Editing a nanobody against a Paenibacillus G3E family GTPase

The target, possibly one domain of the GTPase: MEGHHHHHEDDVRSIVLQETRPLDLEKVNRIINEWLVEHSYDLYRYKGILNVKAIKNRVVFQGVHMISGIDADREWNEGEDRTSRIVLIGRNFDEEWFRSRFSECAIKEANS

The starting nanobody: EVQLVESGGGLVQAGGSLRLSCVASGITLSNHILAWYRQPPGNERDWVATIAGGSTDYADSVKGRFTVSRDNAKNTLYLQMNSLEPEDTATYYCWDYYSNIWGQGTLVTVSS

Co-folded model of the target and the binder:
Amino acid sequence: MEGHHHHHEDDVRSIVLQETRPLDLEKVNRIINEWLVEHSYDLYRYKGILNVKAIKNRVVFQGVHMISGIDADREWNEGEDRTSRIVLIGRNFDEEWFRSRFSECAIKEANS
Amino acid sequence: EVQLVESGGGLVQAGGSLRLSCVASGITLSNHILAWYRQPPGNERDWVATIAGGSTDYADSVKGRFTVSRDNAKNTLYLQMNSLEPEDTATYYCWDYYSNIWGQGTLVTVSS
């Protein structure tokens, strides 16, 4: 009997999250910890460079499964693109959910 | 167990100075991303200052009046507060990004 039983194979993929606005440091910590707690089984590796309002240096973020690290790196160069980017590698994650949560870390501008 | 303990708060006249200390135990603070936050009475917690690597950053409202520093030998984060204003009245917290540990807070009251 042929069927769709082989559809249960794991699909490992990567996505890139981006945010051009500066990020709020405490929100970044909270959201990343949510990812580690709620998605640790599905999220294999993550790495990124963050533009955090409270830190003028590049903020390097990386992790493997439930182990994560964050460090201030070198200062941003003059004219350097300061877009925050995180690469996520894993399976079965809701890409739109991760994008939305990452976007929530951005500092809201008071221009409306 | 990791703990952060703030001290140095108190009552001070406007224009005065205070130095807050945050002593860590169970963790070494060197090279950590560390921050001071404050919670004014009846308000949300606001970011005050960050030290990351050899770099410091400040909220606009305290820039030029407050100085964050770290003494690695004493495993202590400091906040020197000068030219205090009544609007600086708040409970001040130190925070370590890596451990996600907050101190218990130290109250600063600035009288006019």

The target site has a helical part (L25, E26, V28, N29, N33), strand residues (N57, V59, I70 to D73), a loop from K53 to K56, and E75 in another loop. Numbering is sequential along each chain, with no antibody scheme. All structures and binding effects here come from a prediction model, and none is measured. Each trial edits the best nanobody so far, called the reference.

1. The edits are I33->G, T50->S, Y97->N and N100->S. I33 in CDR1 touches the target's I55 and I70, and T50 in CDR2 hydrogen-bonds to its A54 backbone. In CDR3, Y97 lies against the target's L25, N29 and I70, and N100 bonds to its N29. The model expects binding to fall sharply and cannot place the variant reliably. Shrinking I33 and Y97 together plausibly uncovers a hydrophobic patch.

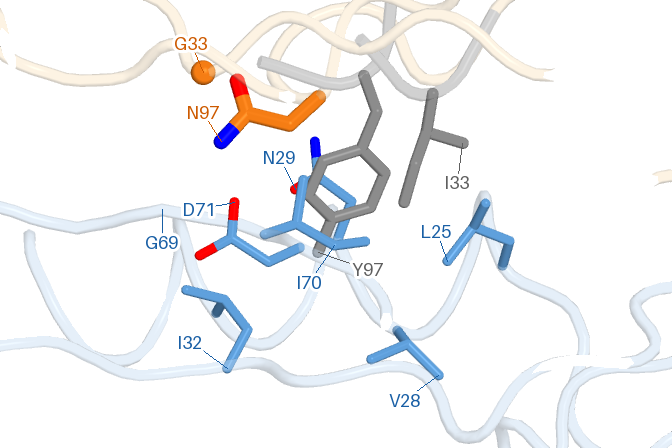
Y97->N and I33->G near the target's L25, N29 and I70, with old side chains gray, new ones orange and target residues blue. The close-ups each come from a single predicted structure, whose polar contacts are dashed; some don't hold up in repeat predictions, and the text doesn't count them.

2. Next come T50->L, D57->E, Y97->A and Y98->R. Alongside the T50 and Y97 contacts, D57 in CDR2 rests on the target's A54 to K56, and Y98 bonds to its I70 backbone and D71. Relative to the reference, this set strongly disfavors the predicted complex. No dependable pose emerges. Losing both CDR3 rings and the T50 hydroxyl could explain it.

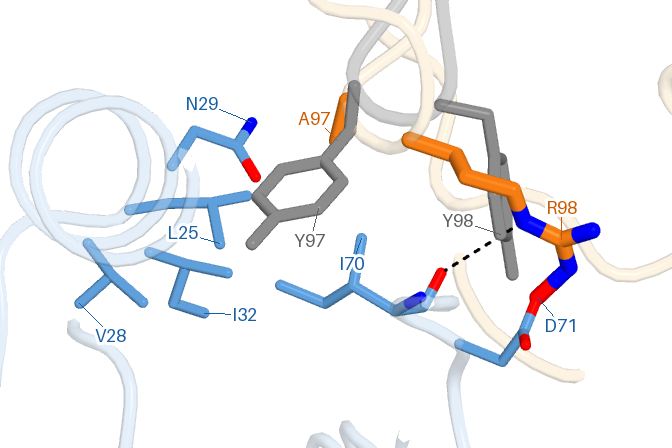
Y97->A and Y98->R near the target's L25, I70 and D71.

3. This trial combines S55->Y, Y98->R and N100->Q. S55 in CDR2 hydrogen-bonds to the target's K56 and N57, Y98 to its I70 and D71, and N100 to its N29. The modelled interaction loses much of its strength, and the pose is uncertain. Arginine might seem a natural partner for the target's D71, but three hydrogen-bonding residues change shape at once.

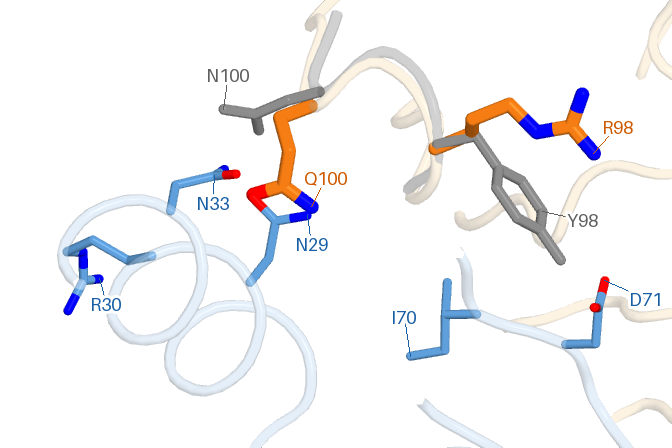
Y98->R and N100->Q, overlaid on the reference pose, near the target's N29, I70 and D71.

4. With T50->H, D57->M and Y97->I, two residues on the target's A54 loop change, as does the ring against its L25 and I70. These edits seem to hurt predicted binding badly, leaving no trustworthy pose. Isoleucine stays hydrophobic but may lack the reach of a ring, and the CDR2 edits could be equally responsible.

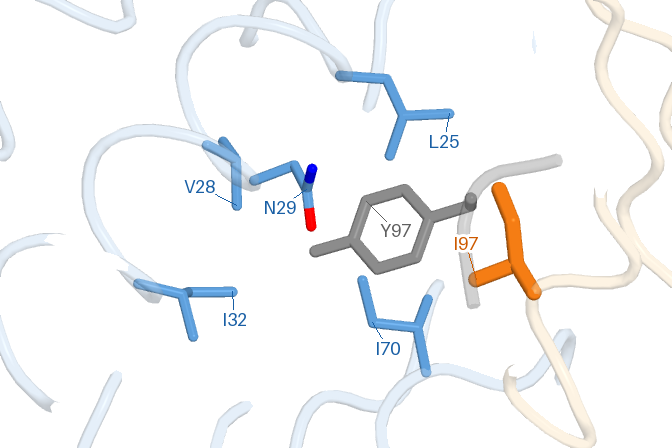
Y97->I near the target's L25, V28 and I70.

5. I33->F, T50->I and D57->H replace three residues that all touch the target's I55. The model expects binding to drop steeply and settles on no clear placement. Every replacement is larger, so crowding around the target loop is a reasonable guess.

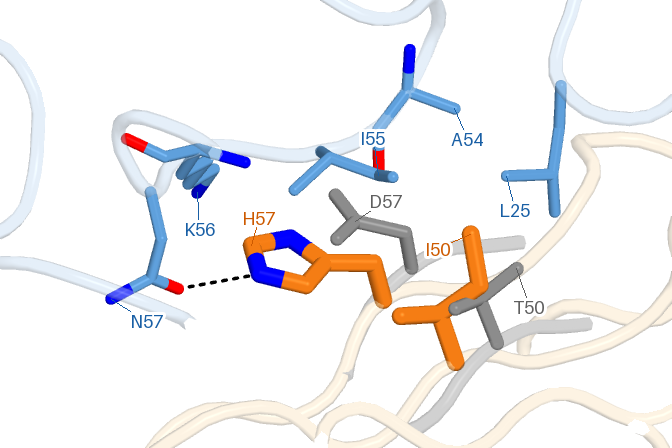
D57->H and T50->I beside the target's A54, I55 and K56.

6. T50->M, G53->V and S55->L all lie in CDR2. T50 bonds to the target's A54, G53 grazes its A72, and S55 bonds to its K56 and N57. The predicted complex is heavily disfavored against the reference, with no reliable geometry. Exchanging two hydroxyls for greasy side chains probably sacrifices hydrogen bonds to the loop.

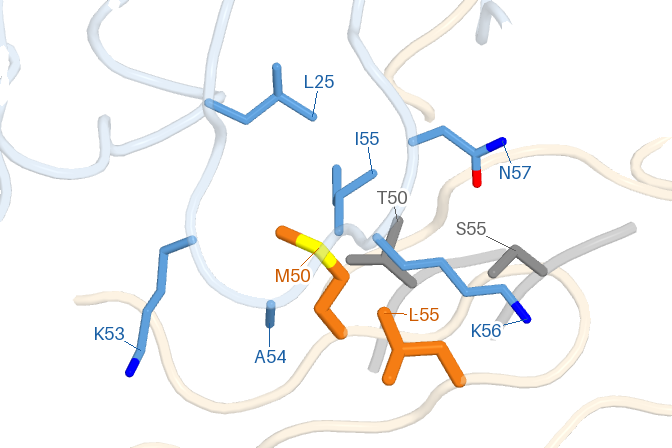
T50->M and S55->L near the target's A54, K56 and N57.

7. Now take G53->R, D57->N and Y97->W. G53 only brushes the target's A72, D57 lies along its A54 to K56, and Y97 covers its L25, N29 and I70. The modelled interaction gains strength, and this variant becomes the reference. W97 keeps those partners and also reaches the target's V28, I55 and V59, suggesting that the larger ring fills the hydrophobic patch better. R53 bonds to the target's A72 backbone, and the binder's N57 to the target's K53 and A54 backbone, where an amide can donate hydrogen bonds that aspartate cannot. S55 picks up the target's E75, while Y98 leaves its I70. The three edits share the credit.

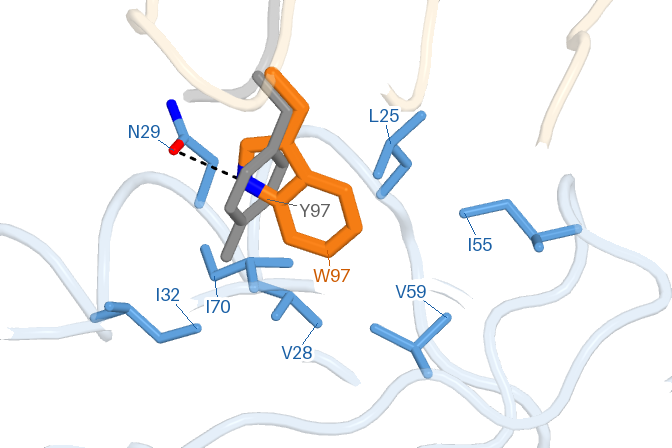
Y97->W among the target's L25, V28, I55, V59 and I70.

8. The edits are I33->L, R53->Y and N100->D. I33 touches the target's I55, V59, D71 and A72, R53 bonds to its A72 backbone, and N100 to its N29. The change appears very harmful to predicted binding. L33 meets only the target's L25 and I55, Y53 lies on its I55, D71 and A72 without the backbone bond, and D100 skims its N29 and N33. S55 also loses the target's E75. The lost polar links may outweigh new framework contacts from Y37 and W47.

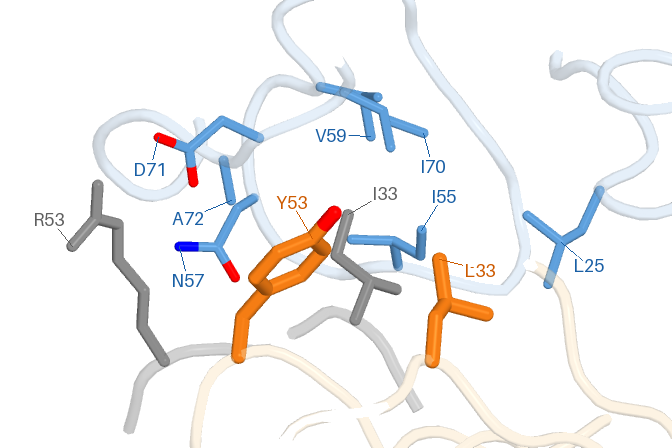
R53->Y and I33->L near the target's I55, V59 and A72.

9. Here we have A52->Y and W97->L. A52 in CDR2 lightly touches the target's I55, N57 and A72, while W97 spans the hydrophobic patch. The model expects far weaker binding. L97 no longer reaches the target's V28, I55 or V59. Y52 bonds to the target's A72 backbone as R53 loses that residue, so it likely displaces an existing contact.

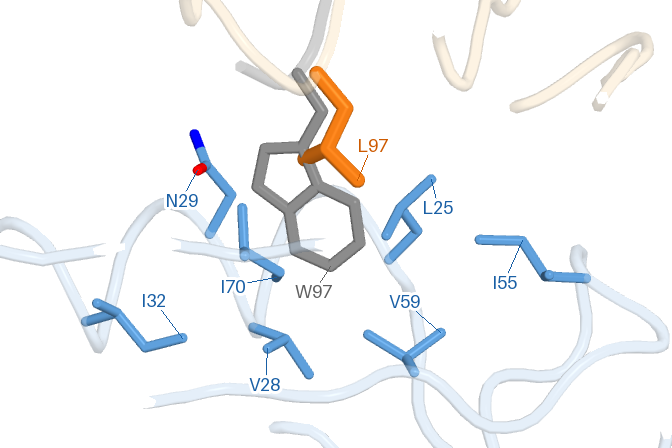
W97->L near the target's L25, V28, V59 and I70.

10. This trial makes T50->S, S55->D, N57->D and W95->M. The binder's T50 and N57 bond to the target loop's backbone, S55 bonds to the target's E75, and W95 in CDR3 rests on its L25 and N29. Relative to the reference, the predicted complex is much less favorable, and its pose is unresolved. Aspartate near the target's E75 could be repelled, and methionine offers less surface than tryptophan.

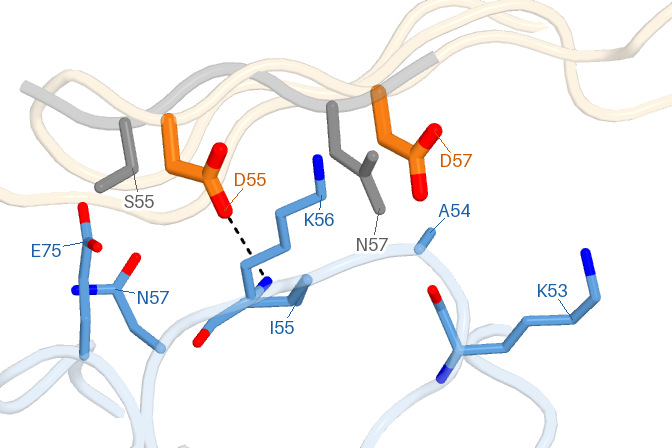
N57->D and S55->D near the target's K53, A54 and E75.

11. S55->N and N57->M replace the hydroxyl bonded to the target's E75 and the amide bonded to its K53 and A54 backbone. The interaction is predicted to weaken greatly, with no convincing pose. These polar contacts seem sensitive to length and chemistry, though either edit might be responsible.

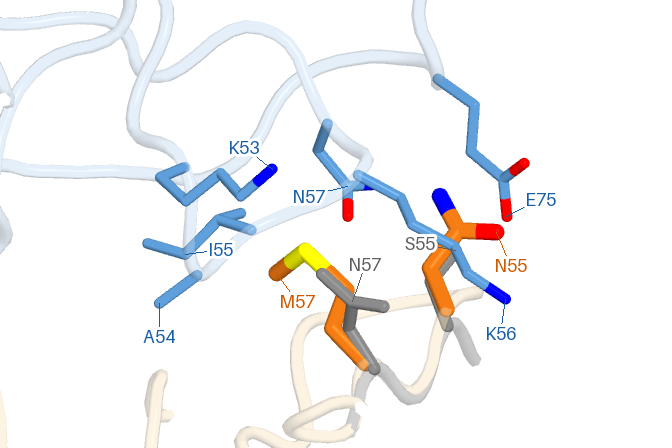
N57->M and S55->N, overlaid on the reference pose, near the target's K53, A54 and E75.

12. Next are I33->L, R53->G, W97->F and N100->M. I33 and W97 share the target's I55 and V59, R53 holds its A72, and N100 bonds to its N29. The set looks very damaging to computed binding, and the model finds no firm placement. Hydrophobic coverage and hydrogen bonding probably suffer together.

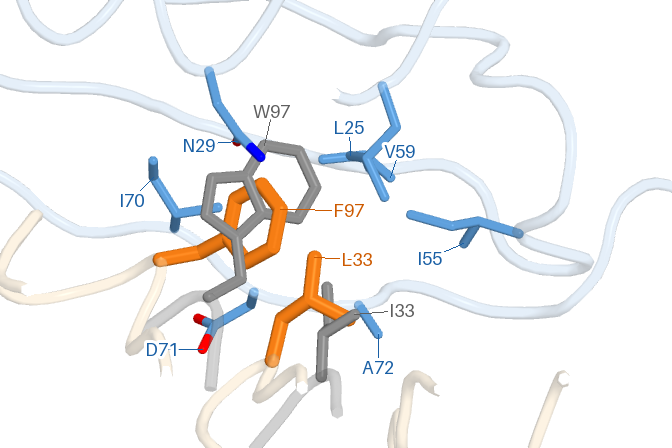
W97->F and I33->L near the target's L25, I55, V59 and I70.

13. The edits are I33->N, A52->T and S55->K. I33 sits against the target's I55, V59, D71 and A72, A52 makes only glancing contact, and S55 bonds to the target's E75. The model expects a large fall in binding. The pose changes: N33 and T52 merely brush the area around the target's I70, and K55 finds no lasting partner despite its charge suiting E75. A polar residue at 33 may fit the hydrophobic surface poorly.

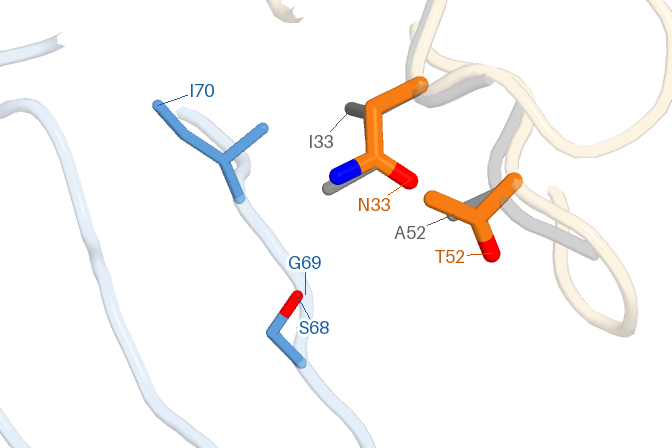
I33->N and A52->T near the target's S68, G69 and I70, with the old binder overlaid on the new pose.

14. T50->S and R53->F change the residues bonded to the target's A54 and A72 backbone. Compared with the reference, the pair favors the predicted complex and is carried forward. S50 retains the bond to the target's A54, so the hydroxyl seems sufficient. F53 trades its predecessor's hydrogen bond for contact with the target's I55, I70, D71 and A72, which may compensate. I33 shifts toward the target's L25 and I70, and S55 loses its bond to the target's E75. Tyrosine made similar contacts in trial 8, but alongside different edits.

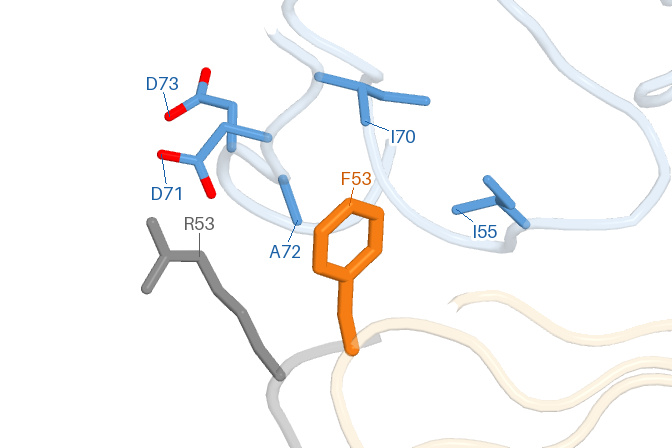
R53->F near the target's I55, I70, D71 and A72.

15. Now come I33->Y, F53->D, S55->L and N57->Y. I33 and F53 both touch the target's I70, S55 grazes its K56, and the binder's N57 bonds to the target's K53 backbone. The modelled interaction is far weaker, without a credible pose. D53 would put negative charge near the target's D71 and D73, and the other three edits add bulk.

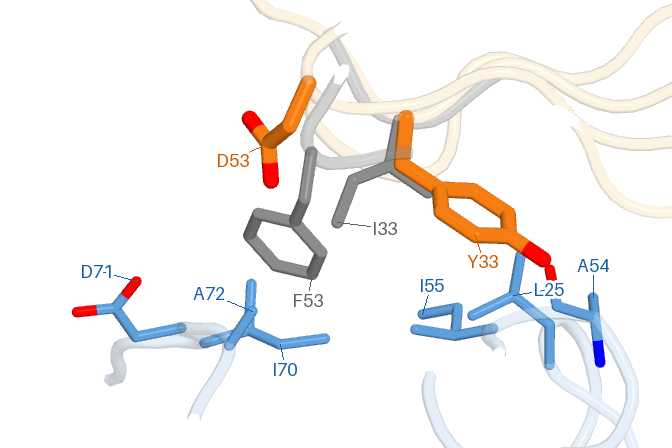
F53->D and I33->Y, overlaid on the reference pose, near the target's I55, I70 and D71.

16. The edits are S30->R, S50->T, F53->R and Y98->T. S30 in CDR1 and Y98 have no persistent target partner, S50 bonds to the target's A54, and F53 covers its I55 and I70 to A72. The set seems to help predicted binding and becomes the reference. T50 and R53 return with their backbone bonds, so only R30 and T98 distinguish this design from that of trial 7. R30 makes no stable contact and T98 just brushes the target's I70, so the contacts leave the gain unexplained.

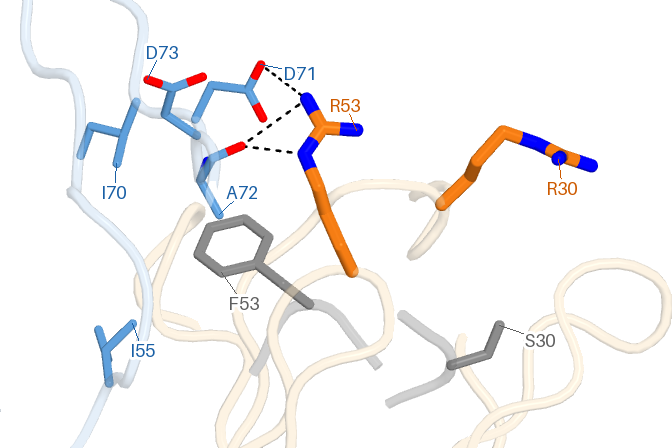
F53->R and S30->R, with the target's I55, I70, D71 and A72.

17. This trial makes T56->D, N57->V and T98->W. The backbone of T56 in CDR2 bonds to the target's K56, the binder's N57 bonds to the target's A54 backbone, and T98 skims its I70. The model expects binding to fall. D56 only grazes the target's K56, V57 touches the loop without a hydrogen bond, and S55 loses the target's E75. W98 gains the target's I32, F61, S68 and I70, but that extra surface apparently cannot offset the CDR2 losses.

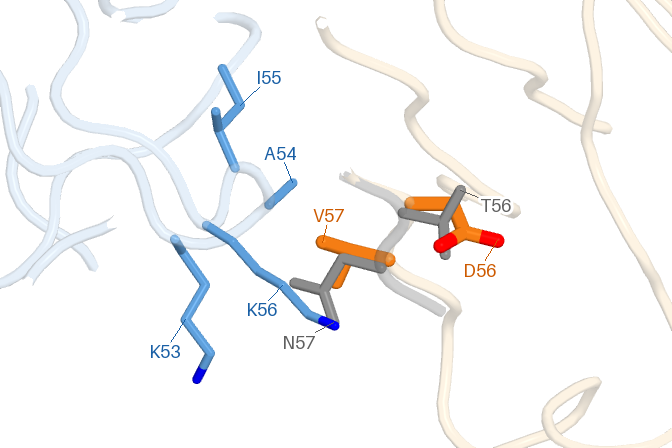
N57->V and T56->D beside the target's A54, I55 and K56.

18. R53->G and W97->F replace the residue holding the target's A72 and the ring spanning its L25, V28, N29, V59 and I70. Relative to the reference, they disfavor the predicted complex. G53 hardly reaches the target's A72, while F97 loses its V28 and V59 and the hydrogen bonds to its L25 and N29. Framework Y37 also loses its bond to the target's E26. Both smaller residues probably leave useful surface uncovered.

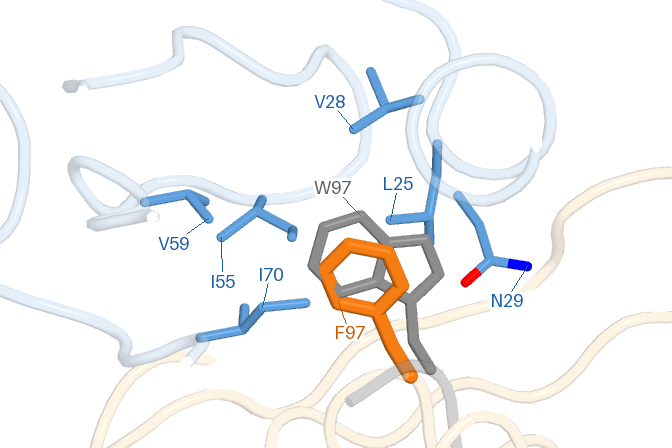
W97->F near the target's L25, V28, V59 and I70.

The best design overall comes from trial 16: EVQLVESGGGLVQAGGSLRLSCVASGITLRNHILAWYRQPPGNERDWVATIARGSTNYADSVKGRFTVSRDNAKNTLYLQMNSLEPEDTATYYCWDWTSNIWGQGTLVTVSS

It carries S30->R, G53->R, D57->N, Y97->W and Y98->T. Its predicted binding is far better than that of the start, and its modelled interface is confident.

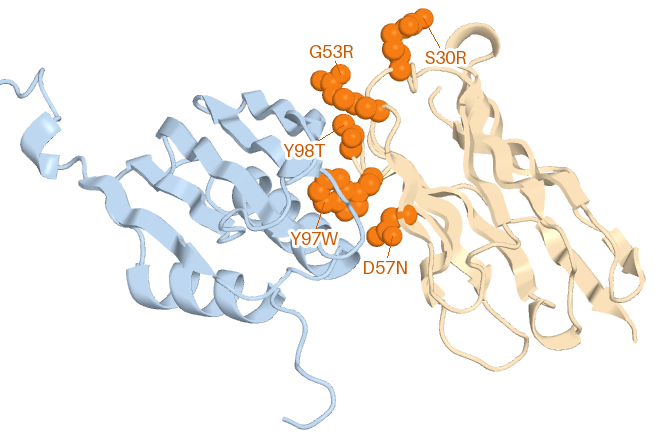
The whole final complex, with the target pale blue, the binder pale orange and side chains that differ from the start as orange spheres.

So what does this target want? Since edits always came in groups, each preference is an inference. The predictions favor tryptophan at binder position 97 over the target's L25, V28, V59 and I70, with I33 on its I55 and V59 and W95 against its helix. In the final model, framework Y37 and R45 hold the target's E26 by a hydrogen bond and a salt bridge, and W47 rests on its A54.

In CDR2, the predictions favor compact polar residues: threonine or serine at 50 and asparagine at 57 for the target's A54 backbone, serine at 55 near its E75, and T56 bonding through its backbone to the target's K56. Position 53 suits a large side chain reaching the target's A72, either arginine or phenylalanine. The predictions argue against shrinking 97, replacing I33, putting bulky or greasy residues at 50, 55 or 57, and placing acidic residues near the target's D71, D73 or E75.